# Substitutions in an antibody Fv against ribosome-binding factor A

The target is ribosome-binding factor A from an unclassified Acidobacteriota bacterium.

Target sequence: MRERGHRAERVAELIREELGELLQCEVKDPRVGFATVIAVHVSADMRTARVAVSILGDESQKKQSMEGLASARNYLRHELAQRLGLRHVPAMVFELDRTEESAQRIEELLRQSRNKP

Starting Fv, numbered sequentially along each chain: VH: DVQLQESGPSLVKPSQTLSLTCSVTGDLISLGSWSWIRKFPGNRLEYMGYVNYIGSTYYNPSLKSRISITRDTSKNQYYLDLNSVTTEDTATYYCANGGGNYWGQGTLVTVSA VL: DIVLTQSPATLSVTPGNSVSLSCRASQSIGKRLHWYQQKSHESPRLLIKAASYLVSGIPSRFSGSGSGTDFTLSINSVETEDFGMYFCQQRYQLPLTFGGGTKLEIK

Here is the predicted structure of the unmutated complex.
């Protein structure tokens, strides 16, 4: 039980590192755009990996990039299996992380209040 | 079970094009990313570039557009063309998968008049 | 380009002793560093990925550590089959680059 939870955390860390490398250096795919892996969470049964990504751009560009990531999913699972030596790679679910946008929104509101007398 | 093997001429004259083939078995090149690396006399390794799962390429700027990497998914092969070679291009050329887990045996190419 | 500086250039060791090989990056690369071994007349063999992840099938006497700019490959109780060249490679940004190598030889 404890070993299963610890193993899922280790696999999540390895997946995060490998996906970061893949997206930075090897996924030269115009559909994906500039996507950054923020976090990876692997389910306790090791069947699912939820991948939080940050994408630079407007809402249309974000939608296109999320569709591009889904289209690249078979490549990414193939590379993860091969590079990590995993017999079974968790199925990846990509989720848009909006934390950076929330921070930018807060800074914009603060900037607007400074412009008031 | 993935194996890569380089093939091509071992001697090329200056100003000509160096052309190499990497044959891949045990994997489909359409599912991966595939690289060329060379090792100069004196043990200096240079990453040359790749072709990826959709056919997009990256080339090391040090090669100044002399390089072309292409693939033929029906033959499960990918290729290196290096134009306008000089004696400074004498090296052992390796093909490798993107992750560096699998390498070919390497082929020595000498550029000499 | 990110420059990787490996030291020492040559390391002579008696089998059974332990050694450490250094790789220093010209800028922070996080943990995106591979270590390769290359024996005479062979292709490179991946030992360590992501600074510290031991590749399946590599003996446990090999280990890696470090992050940012300073990285170490350690071999505990060197065996005769371990001598050869060792290269680090950064995978943080293109072009991927290699260190100049450390030659491990038996004393």
């Amino acid at each position: 039980m404890r070993e299963r939870g610890h193993r899922a955390e280790r696999v999540a860390e390895l997946i995060r590192e490998e996906l970061g490398e893949l997206l930075q250096c090897e996924v030269k795919d115009p559909r994906v755009g500039f996507a950054t892996v923020i976090a990876v969470h692997v389910s306790a049964d090791m069947r699912t990996a939820r991948v939080a990504v940050s994408i630079l751009g407007d809402e249309s560009q974000k939608k296109q990039s999320m569709e591009g990531l889904a289209s690249a999913r078979n490549y990414l699972r193939h590379e993860l299996a091969q590079r990590l030596g995993l017999r079974h790679v968790p199925a990846m679910v990509f989720e848009l992380d909006r934390t950076e946008e929330s921070a930018q929104r807060i800074e914009e509101l603060l900037r607007q209040s400074r412009n008031k007398p | 079970d993935v194996q890569l093997q380089e093939s091509g001429p071992s001697l090329v004259k200056p100003s000509q094009t160096l052309s190499l083939t990497c044959s891949v078995t045990g994997d489909l090149i359409s599912l991966g990313s595939w690289s060329w690396i060379r090792k100069f006399p004196g043990n200096r390794l240079e990453y040359m570039g790749y072709v990826n799962y959709i056919g997009s390429t990256y080339y090391n700027p040090s090669l100044k557009s002399r390089i072309s990497i292409t693939r033929d998914t029906s033959k499960n092969q990918y290729y290196l063309d290096l134009n306008s070679v000089t004696t400074e291009d004498t090296a052992t050329y390796y093909c490798a998968n993107g992750g560096g887990n699998y390498w070919g045996q390497g082929t020595l190419v000498t550029v000499s008049a | 380009d990110i420059v990787l500086t490996q030291s020492p250039a040559t390391l002579s060791v008696t089998p059974g002793n332990s050694v450490s090989l250094s790789c220093r990056a010209s800028q922070s690369i996080g943990k995106r560093l591979h270590w390769y071994q290359q024996k005479s007349h062979e292709s490179p063999r991946l030992l360590i990925k992501a600074a510290s992840y031991l590749v399946s099938g590599i003996p446990s006497r090999f280990s890696g550590s470090g992050s940012g700019t300073d990285f170490t490959l350690s071999i505990n109780s060197v065996e005769t089959e371990d001598f050869g060249m060792y290269f680090c490679q950064q995978r943080y940004q293109l072009p991927l680059t290699f260190g100049g190598g450390t030659k491990l030889e038996i004393k």

All structures and binding effects described here are computed predictions, not laboratory measurements.

## Heavy-chain D27N and N52F

Heavy-chain Asp27 in CDR-H1 hydrogen-bonds to target His78 and Gln82, and Asn52 in CDR-H2 to the backbone of target Glu26 and Lys28. With D27N and N52F, the starting design is predicted to remain by far the better binder. The mutant has no reliable placement on the target. Phenylalanine cannot make asparagine's hydrogen bonds, but the lost charge at position 27 could also be responsible.

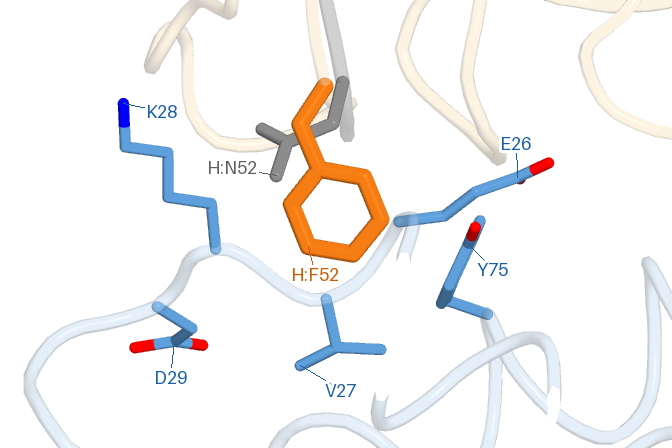
Heavy-chain N52F, overlaid on the earlier pose near target Glu26 and Lys28, with the old side chain gray, the new orange and target residues blue. Throughout, dashed lines are the polar contacts of just the one model drawn; the text follows the consensus of the predictions, so the two can differ.

## Light-chain K49R

Light-chain Lys49, a framework residue, forms a salt bridge with target Glu18, lies against target Arg83 and hydrogen-bonds to its backbone. On the computed evidence, K49R is a gain for binding, and it is carried forward. Arginine preserves these contacts despite approaching the like charge of Arg83, while light-chain Arg32 gains contacts with target Glu17 and Glu21. The broader guanidinium group may suit this site better.

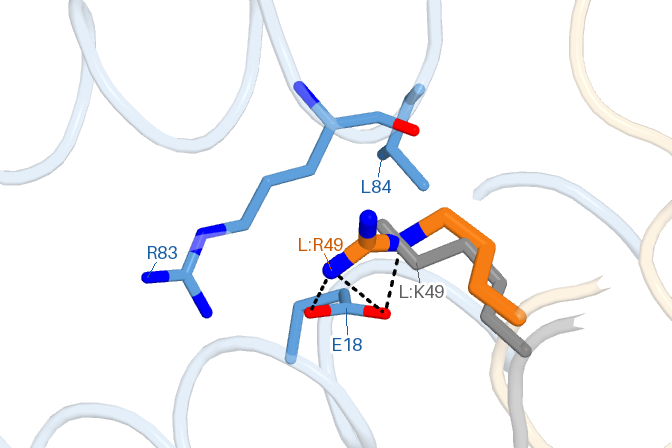
Light-chain K49R beside target Glu18 and Arg83.

## Heavy-chain L31R and light-chain Y53F

Heavy-chain Leu31 rests against target His78 and hydrogen-bonds to it through its own backbone. Light-chain Tyr53 in CDR-L2 touches target Leu14 and Leu84, bonding to the latter's backbone. For the mutant carrying L31R and Y53F, predicted association is on par with the best design so far, so neither is kept. Arg31 retains leucine's contacts, while Phe53 loses the hydrogen bond and lies against target Glu13 and Leu14.

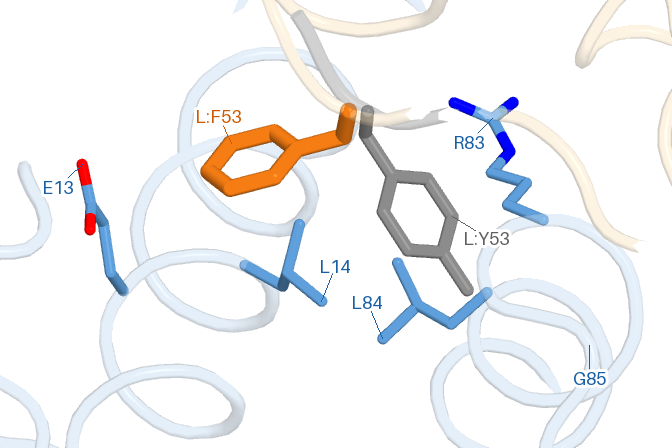
Light-chain Y53F near target Glu13, Leu14 and Leu84.

## Heavy-chain N52R and light-chain R49G

Heavy-chain Asn52 bonds to the backbone of target Glu26 and Lys28, and light-chain Arg49 engages target Glu18 and Arg83. Placed in the best design so far, N52R and R49G shift predicted binding very unfavorably. No dependable complex emerges. Glycine removes a salt-bridging side chain and arginine may crowd the target backbone, but these effects cannot be separated.

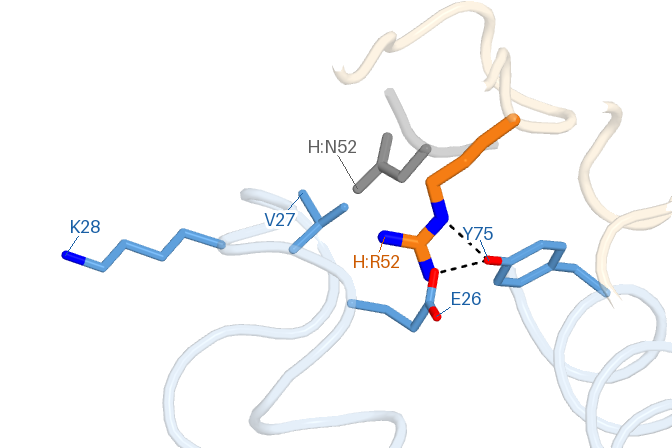
Heavy-chain N52R near target Glu26, Val27 and Lys28.

## Heavy-chain G32I and Y53H

Heavy-chain Gly32 grazes target Tyr75, His78 and Glu79. Heavy-chain Tyr53 sits among target Val27, Ala72 and Tyr75 and hydrogen-bonds to target Asp29. G32I with Y53H is flagged as a large predicted affinity loss. The mutant's orientation is uncertain. Isoleucine may not fit against the helix, or histidine may be too small and polar for the tyrosine's site.

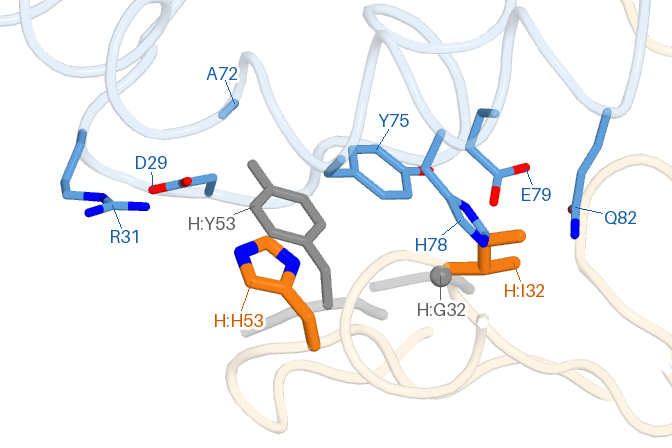
Heavy-chain G32I and Y53H, overlaid on the earlier pose near target Asp29, Ala72, Tyr75 and His78.

## Light-chain L94Y

Light-chain Leu94 in CDR-L3 lies against target Cys25. With L94Y, the best design so far is expected to remain the better binder. Tyrosine keeps that contact and hydrogen-bonds to target Glu26, but heavy-chain Tyr50 loses its packing against both residues, and heavy-chain Tyr53 leaves target Val27. The ring apparently gains its bond by disturbing the neighboring fit.

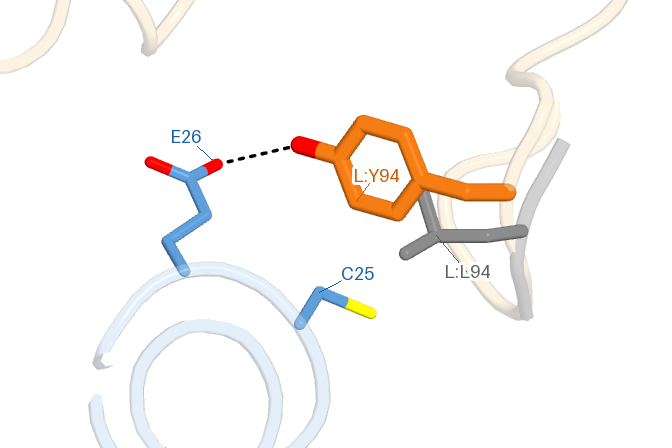
Light-chain L94Y beside target Cys25 and Glu26.

## Heavy-chain G98P

Heavy-chain Gly98 in CDR-H3 only brushes target Glu26 and Arg83. G98P is computed to be neutral for binding and is set aside. Proline settles against Glu26, so a small side chain seems to fit, although this one offers the carboxylate no hydrogen bond.

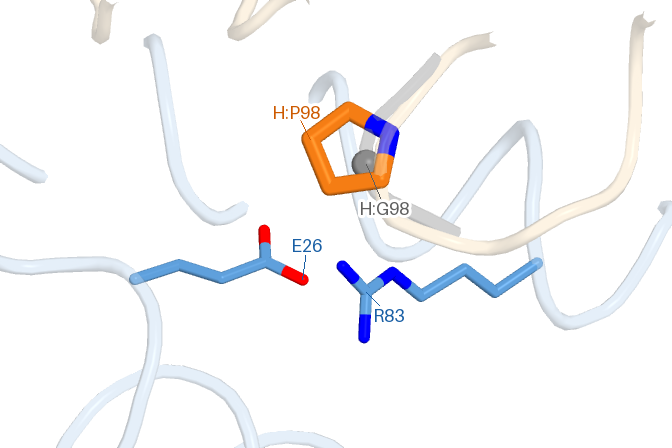
Heavy-chain G98P near target Glu26 and Arg83.

## Light-chain A50R

Light-chain Ala50 in CDR-L2 makes only glancing contact with target Glu18. For the mutant carrying A50R, predicted association is favored over the best design so far, and the substitution is retained. Arginine forms salt bridges with target Glu17 and Glu18, while light-chain Arg32 gives up Glu17. A long cationic side chain probably complements this acidic helix face, which alanine scarcely reaches.

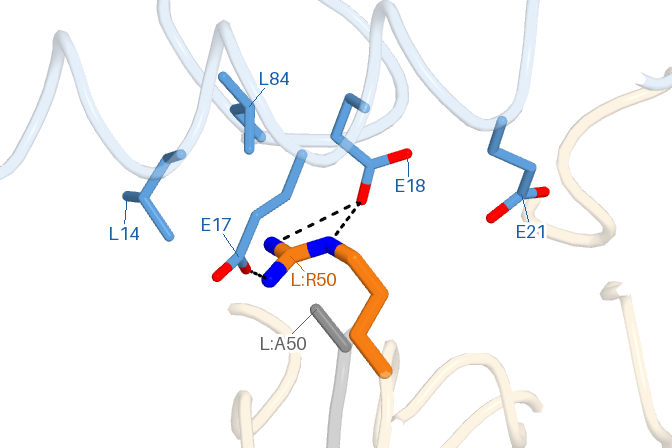
Light-chain A50R beside target Glu17, Glu18 and Glu21.

## Heavy-chain Y53F and light-chain Y53L

Heavy-chain Tyr53 contacts target Val27, Asp29, Ala72 and Tyr75, and light-chain Tyr53 contacts target Leu14 and the Leu84 backbone. Heavy-chain Y53F and light-chain Y53L together shift predicted binding unfavorably. Phenylalanine keeps only Ala72 and Tyr75, and leucine only Leu14. Removing the hydroxyls costs each position its hydrogen bond, and either substitution could explain the decline.

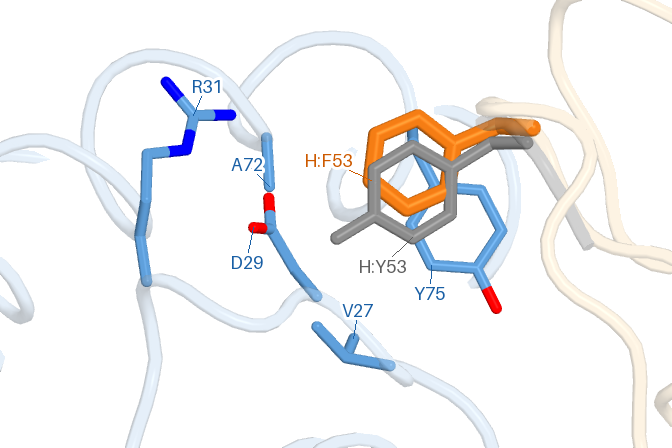
Heavy-chain Y53F near target Val27, Asp29, Ala72 and Tyr75.

## Heavy-chain L31I

Heavy-chain Leu31 meets target His78 through packing and a backbone hydrogen bond. L31I is flagged as making no difference to predicted affinity and is not adopted. Isoleucine preserves both interactions, as arginine did, suggesting that side-chain identity matters little here.

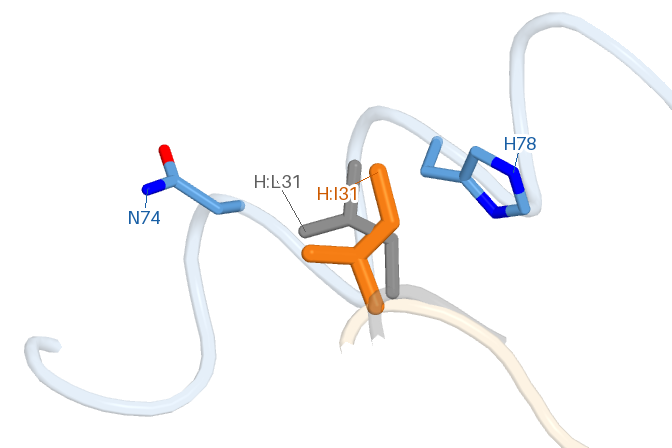
Heavy-chain L31I near target Asn74 and His78.

## Light-chain Y53F

Light-chain Tyr53 touches target Leu14 and bonds to the target Leu84 backbone. With Y53F alone, the mutant is expected to match the best design so far, which stays in place. The ring contacts both leucines without a hydrogen bond, so the hydroxyl appears dispensable.

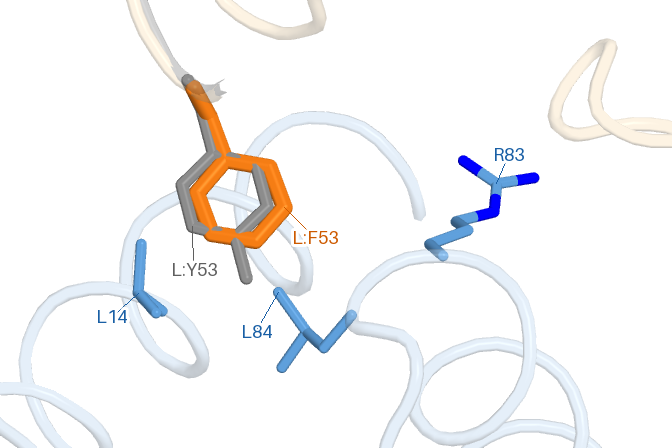
Light-chain Y53F beside target Leu14 and Leu84.

## Light-chain R32H

Light-chain Arg32 in CDR-L1 now rests against target Glu21. R32H amounts to no change in predicted binding and is not kept. Histidine hydrogen-bonds to Glu21, and the salt bridge to that glutamate passes from light-chain Arg91 to light-chain Arg49. These exchanges, with some contacts lost from CDR-H2, seem to cancel.

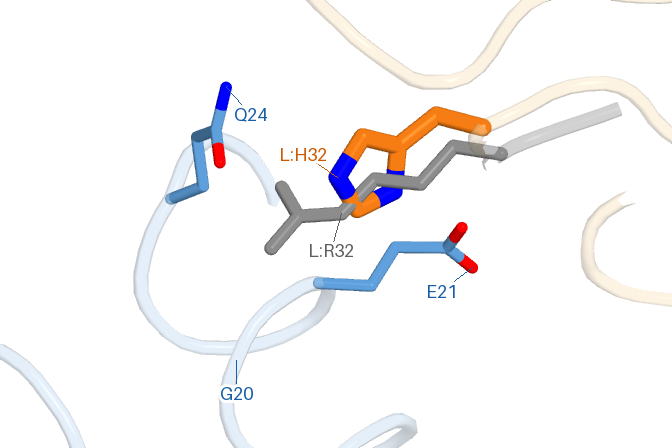
Light-chain R32H near target Gly20, Glu21 and Gln24.

## Heavy-chain G98S and light-chain L96F

Heavy-chain Gly98 skims target Glu26 and Arg83, and light-chain Leu96 in CDR-L3 has no consistent target contact. For the mutant carrying G98S and L96F, modelled association is favored over the best design so far, and both are carried forward. Serine hydrogen-bonds to Glu26 and phenylalanine reaches target Cys25. Either or both may supply the gain, which comes even though heavy-chain Tyr53 releases target Asp29 and heavy-chain Asn52 releases target Lys28.

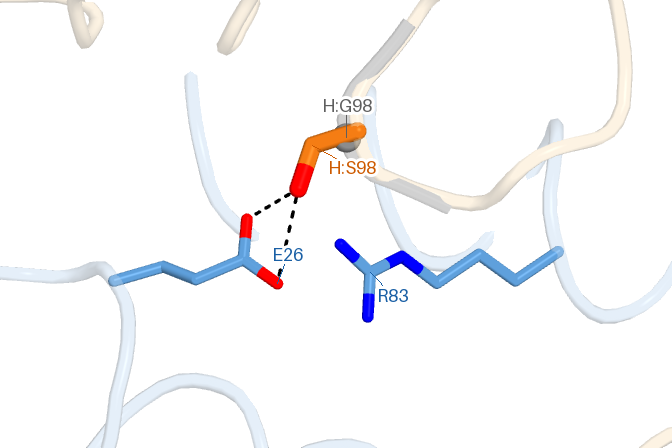
Heavy-chain G98S near target Glu26 and Arg83.

## Heavy-chain T57S

Heavy-chain Thr57 in CDR-H2 hydrogen-bonds through its backbone to target Lys28. Placed in the best design so far, T57S leaves predicted binding where it was and is dropped. The bond persists, presumably because it needs no particular side chain. The contacts just lost with target Lys28 and Asp29 return, without evident benefit.

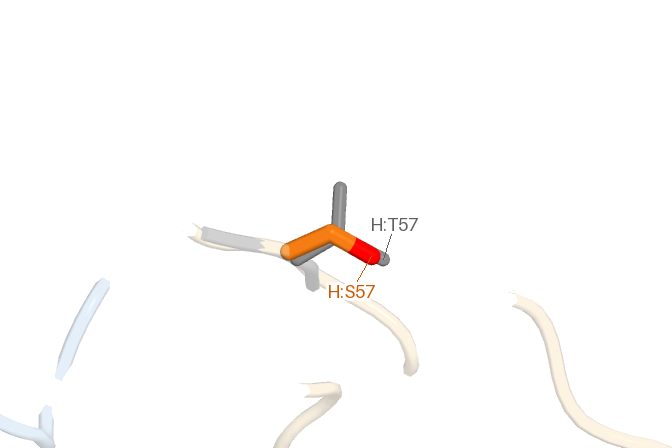
Heavy-chain T57S, with no target residue close enough to be drawn.

## Light-chain Y53L

Light-chain Tyr53 still contacts target Leu14 and the Leu84 backbone. Y53L alone is flagged as neutral for predicted affinity and is not retained. Leucine keeps the Leu14 contact, so a nonpolar side chain appears sufficient. This points to heavy-chain Y53F as the likelier cause of the earlier paired loss, although the surrounding design has since changed.

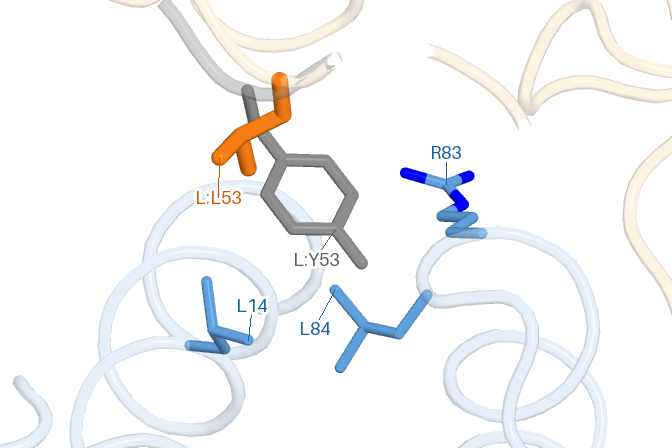
Light-chain Y53L near target Leu14 and Leu84.

## Heavy-chain G32D and N97D

Heavy-chain Gly32 lies just within reach of target Tyr75, His78 and Glu79, and Asn97 in CDR-H3 hydrogen-bonds to target Gln82. With G32D and N97D, the best design so far is predicted to remain much the better binder. The mutant cannot be positioned with confidence. Added negative charge near Glu79 may be repulsive, or position 32 may lack room for a side chain.

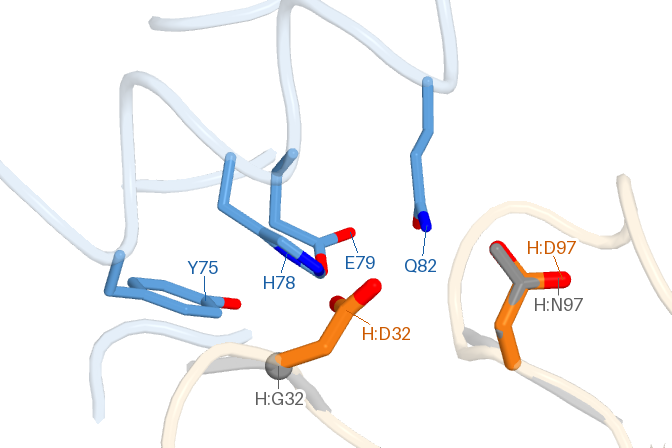
Heavy-chain G32D and N97D, overlaid on the earlier pose near target His78, Glu79 and Gln82.

## Heavy-chain T57N and G99K

Heavy-chain Thr57 makes its backbone bond to target Lys28, and Gly99 in CDR-H3 lightly touches target Glu79 and Arg83. T57N with G99K is computed to be a large loss for binding. Asn57 keeps the bond. Lys99 lies against Arg83 and target Gln82, bonding to the latter's backbone, while heavy-chain Asn97, Asn101 and Tyr102 all lose Gln82. This disruption makes lysine the likelier cause, although it is not tested alone.

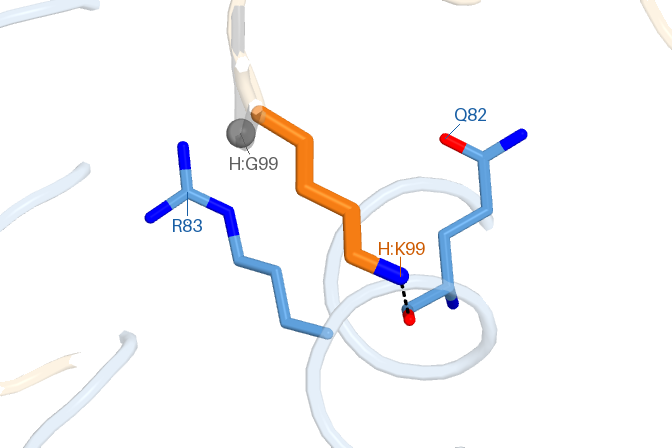
Heavy-chain G99K beside target Gln82 and Arg83.

## What the predictions favor

The best design overall combines light-chain K49R, A50R and L96F with heavy-chain G98S, and is predicted to bind far better than the starting Fv.

Final sequences: VH: DVQLQESGPSLVKPSQTLSLTCSVTGDLISLGSWSWIRKFPGNRLEYMGYVNYIGSTYYNPSLKSRISITRDTSKNQYYLDLNSVTTEDTATYYCANSGGNYWGQGTLVTVSA VL: DIVLTQSPATLSVTPGNSVSLSCRASQSIGKRLHWYQQKSHESPRLLIRRASYLVSGIPSRFSGSGSGTDFTLSINSVETEDFGMYFCQQRYQLPFTFGGGTKLEIK

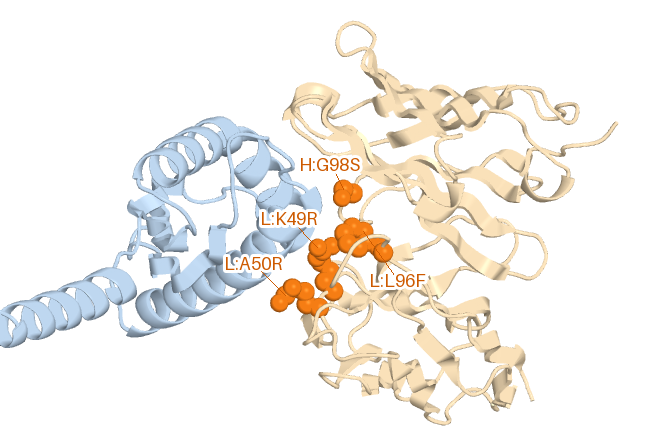
The final complex, with the target pale blue, the binder pale orange and side chains that differ from the start as orange spheres.

The predictions favor arginines facing the target's acidic helix. Light-chain Arg49, Arg50 and Arg91 together form salt bridges with target Glu17, Glu18, Glu21 and Glu26. Around target Cys25 and Glu26, they favor leucine over tyrosine at light-chain 94, and a small hydrogen-bond donor at heavy-chain 98 combined with an aromatic ring at light-chain 96.

The rest of the modelled interface relies on heavy-chain Tyr50 and Asn52 bonding to the target backbone, heavy-chain Tyr53 lying among target Val27, Ala72 and Tyr75, and polar heavy-chain Asp27, Asn97 and Asn101 holding target Gln82. Heavy-chain 31 and 57, which bond through their backbones, tolerate some variation, as do light-chain 32 and 53.

The predictions argue against bulky residues at heavy-chain 52, replacing heavy-chain Tyr53, stripping the side chain from light-chain 49, or enlarging heavy-chain Gly32 and Gly99. Each of these cautions rests on paired substitutions, so individual responsibility remains an inference.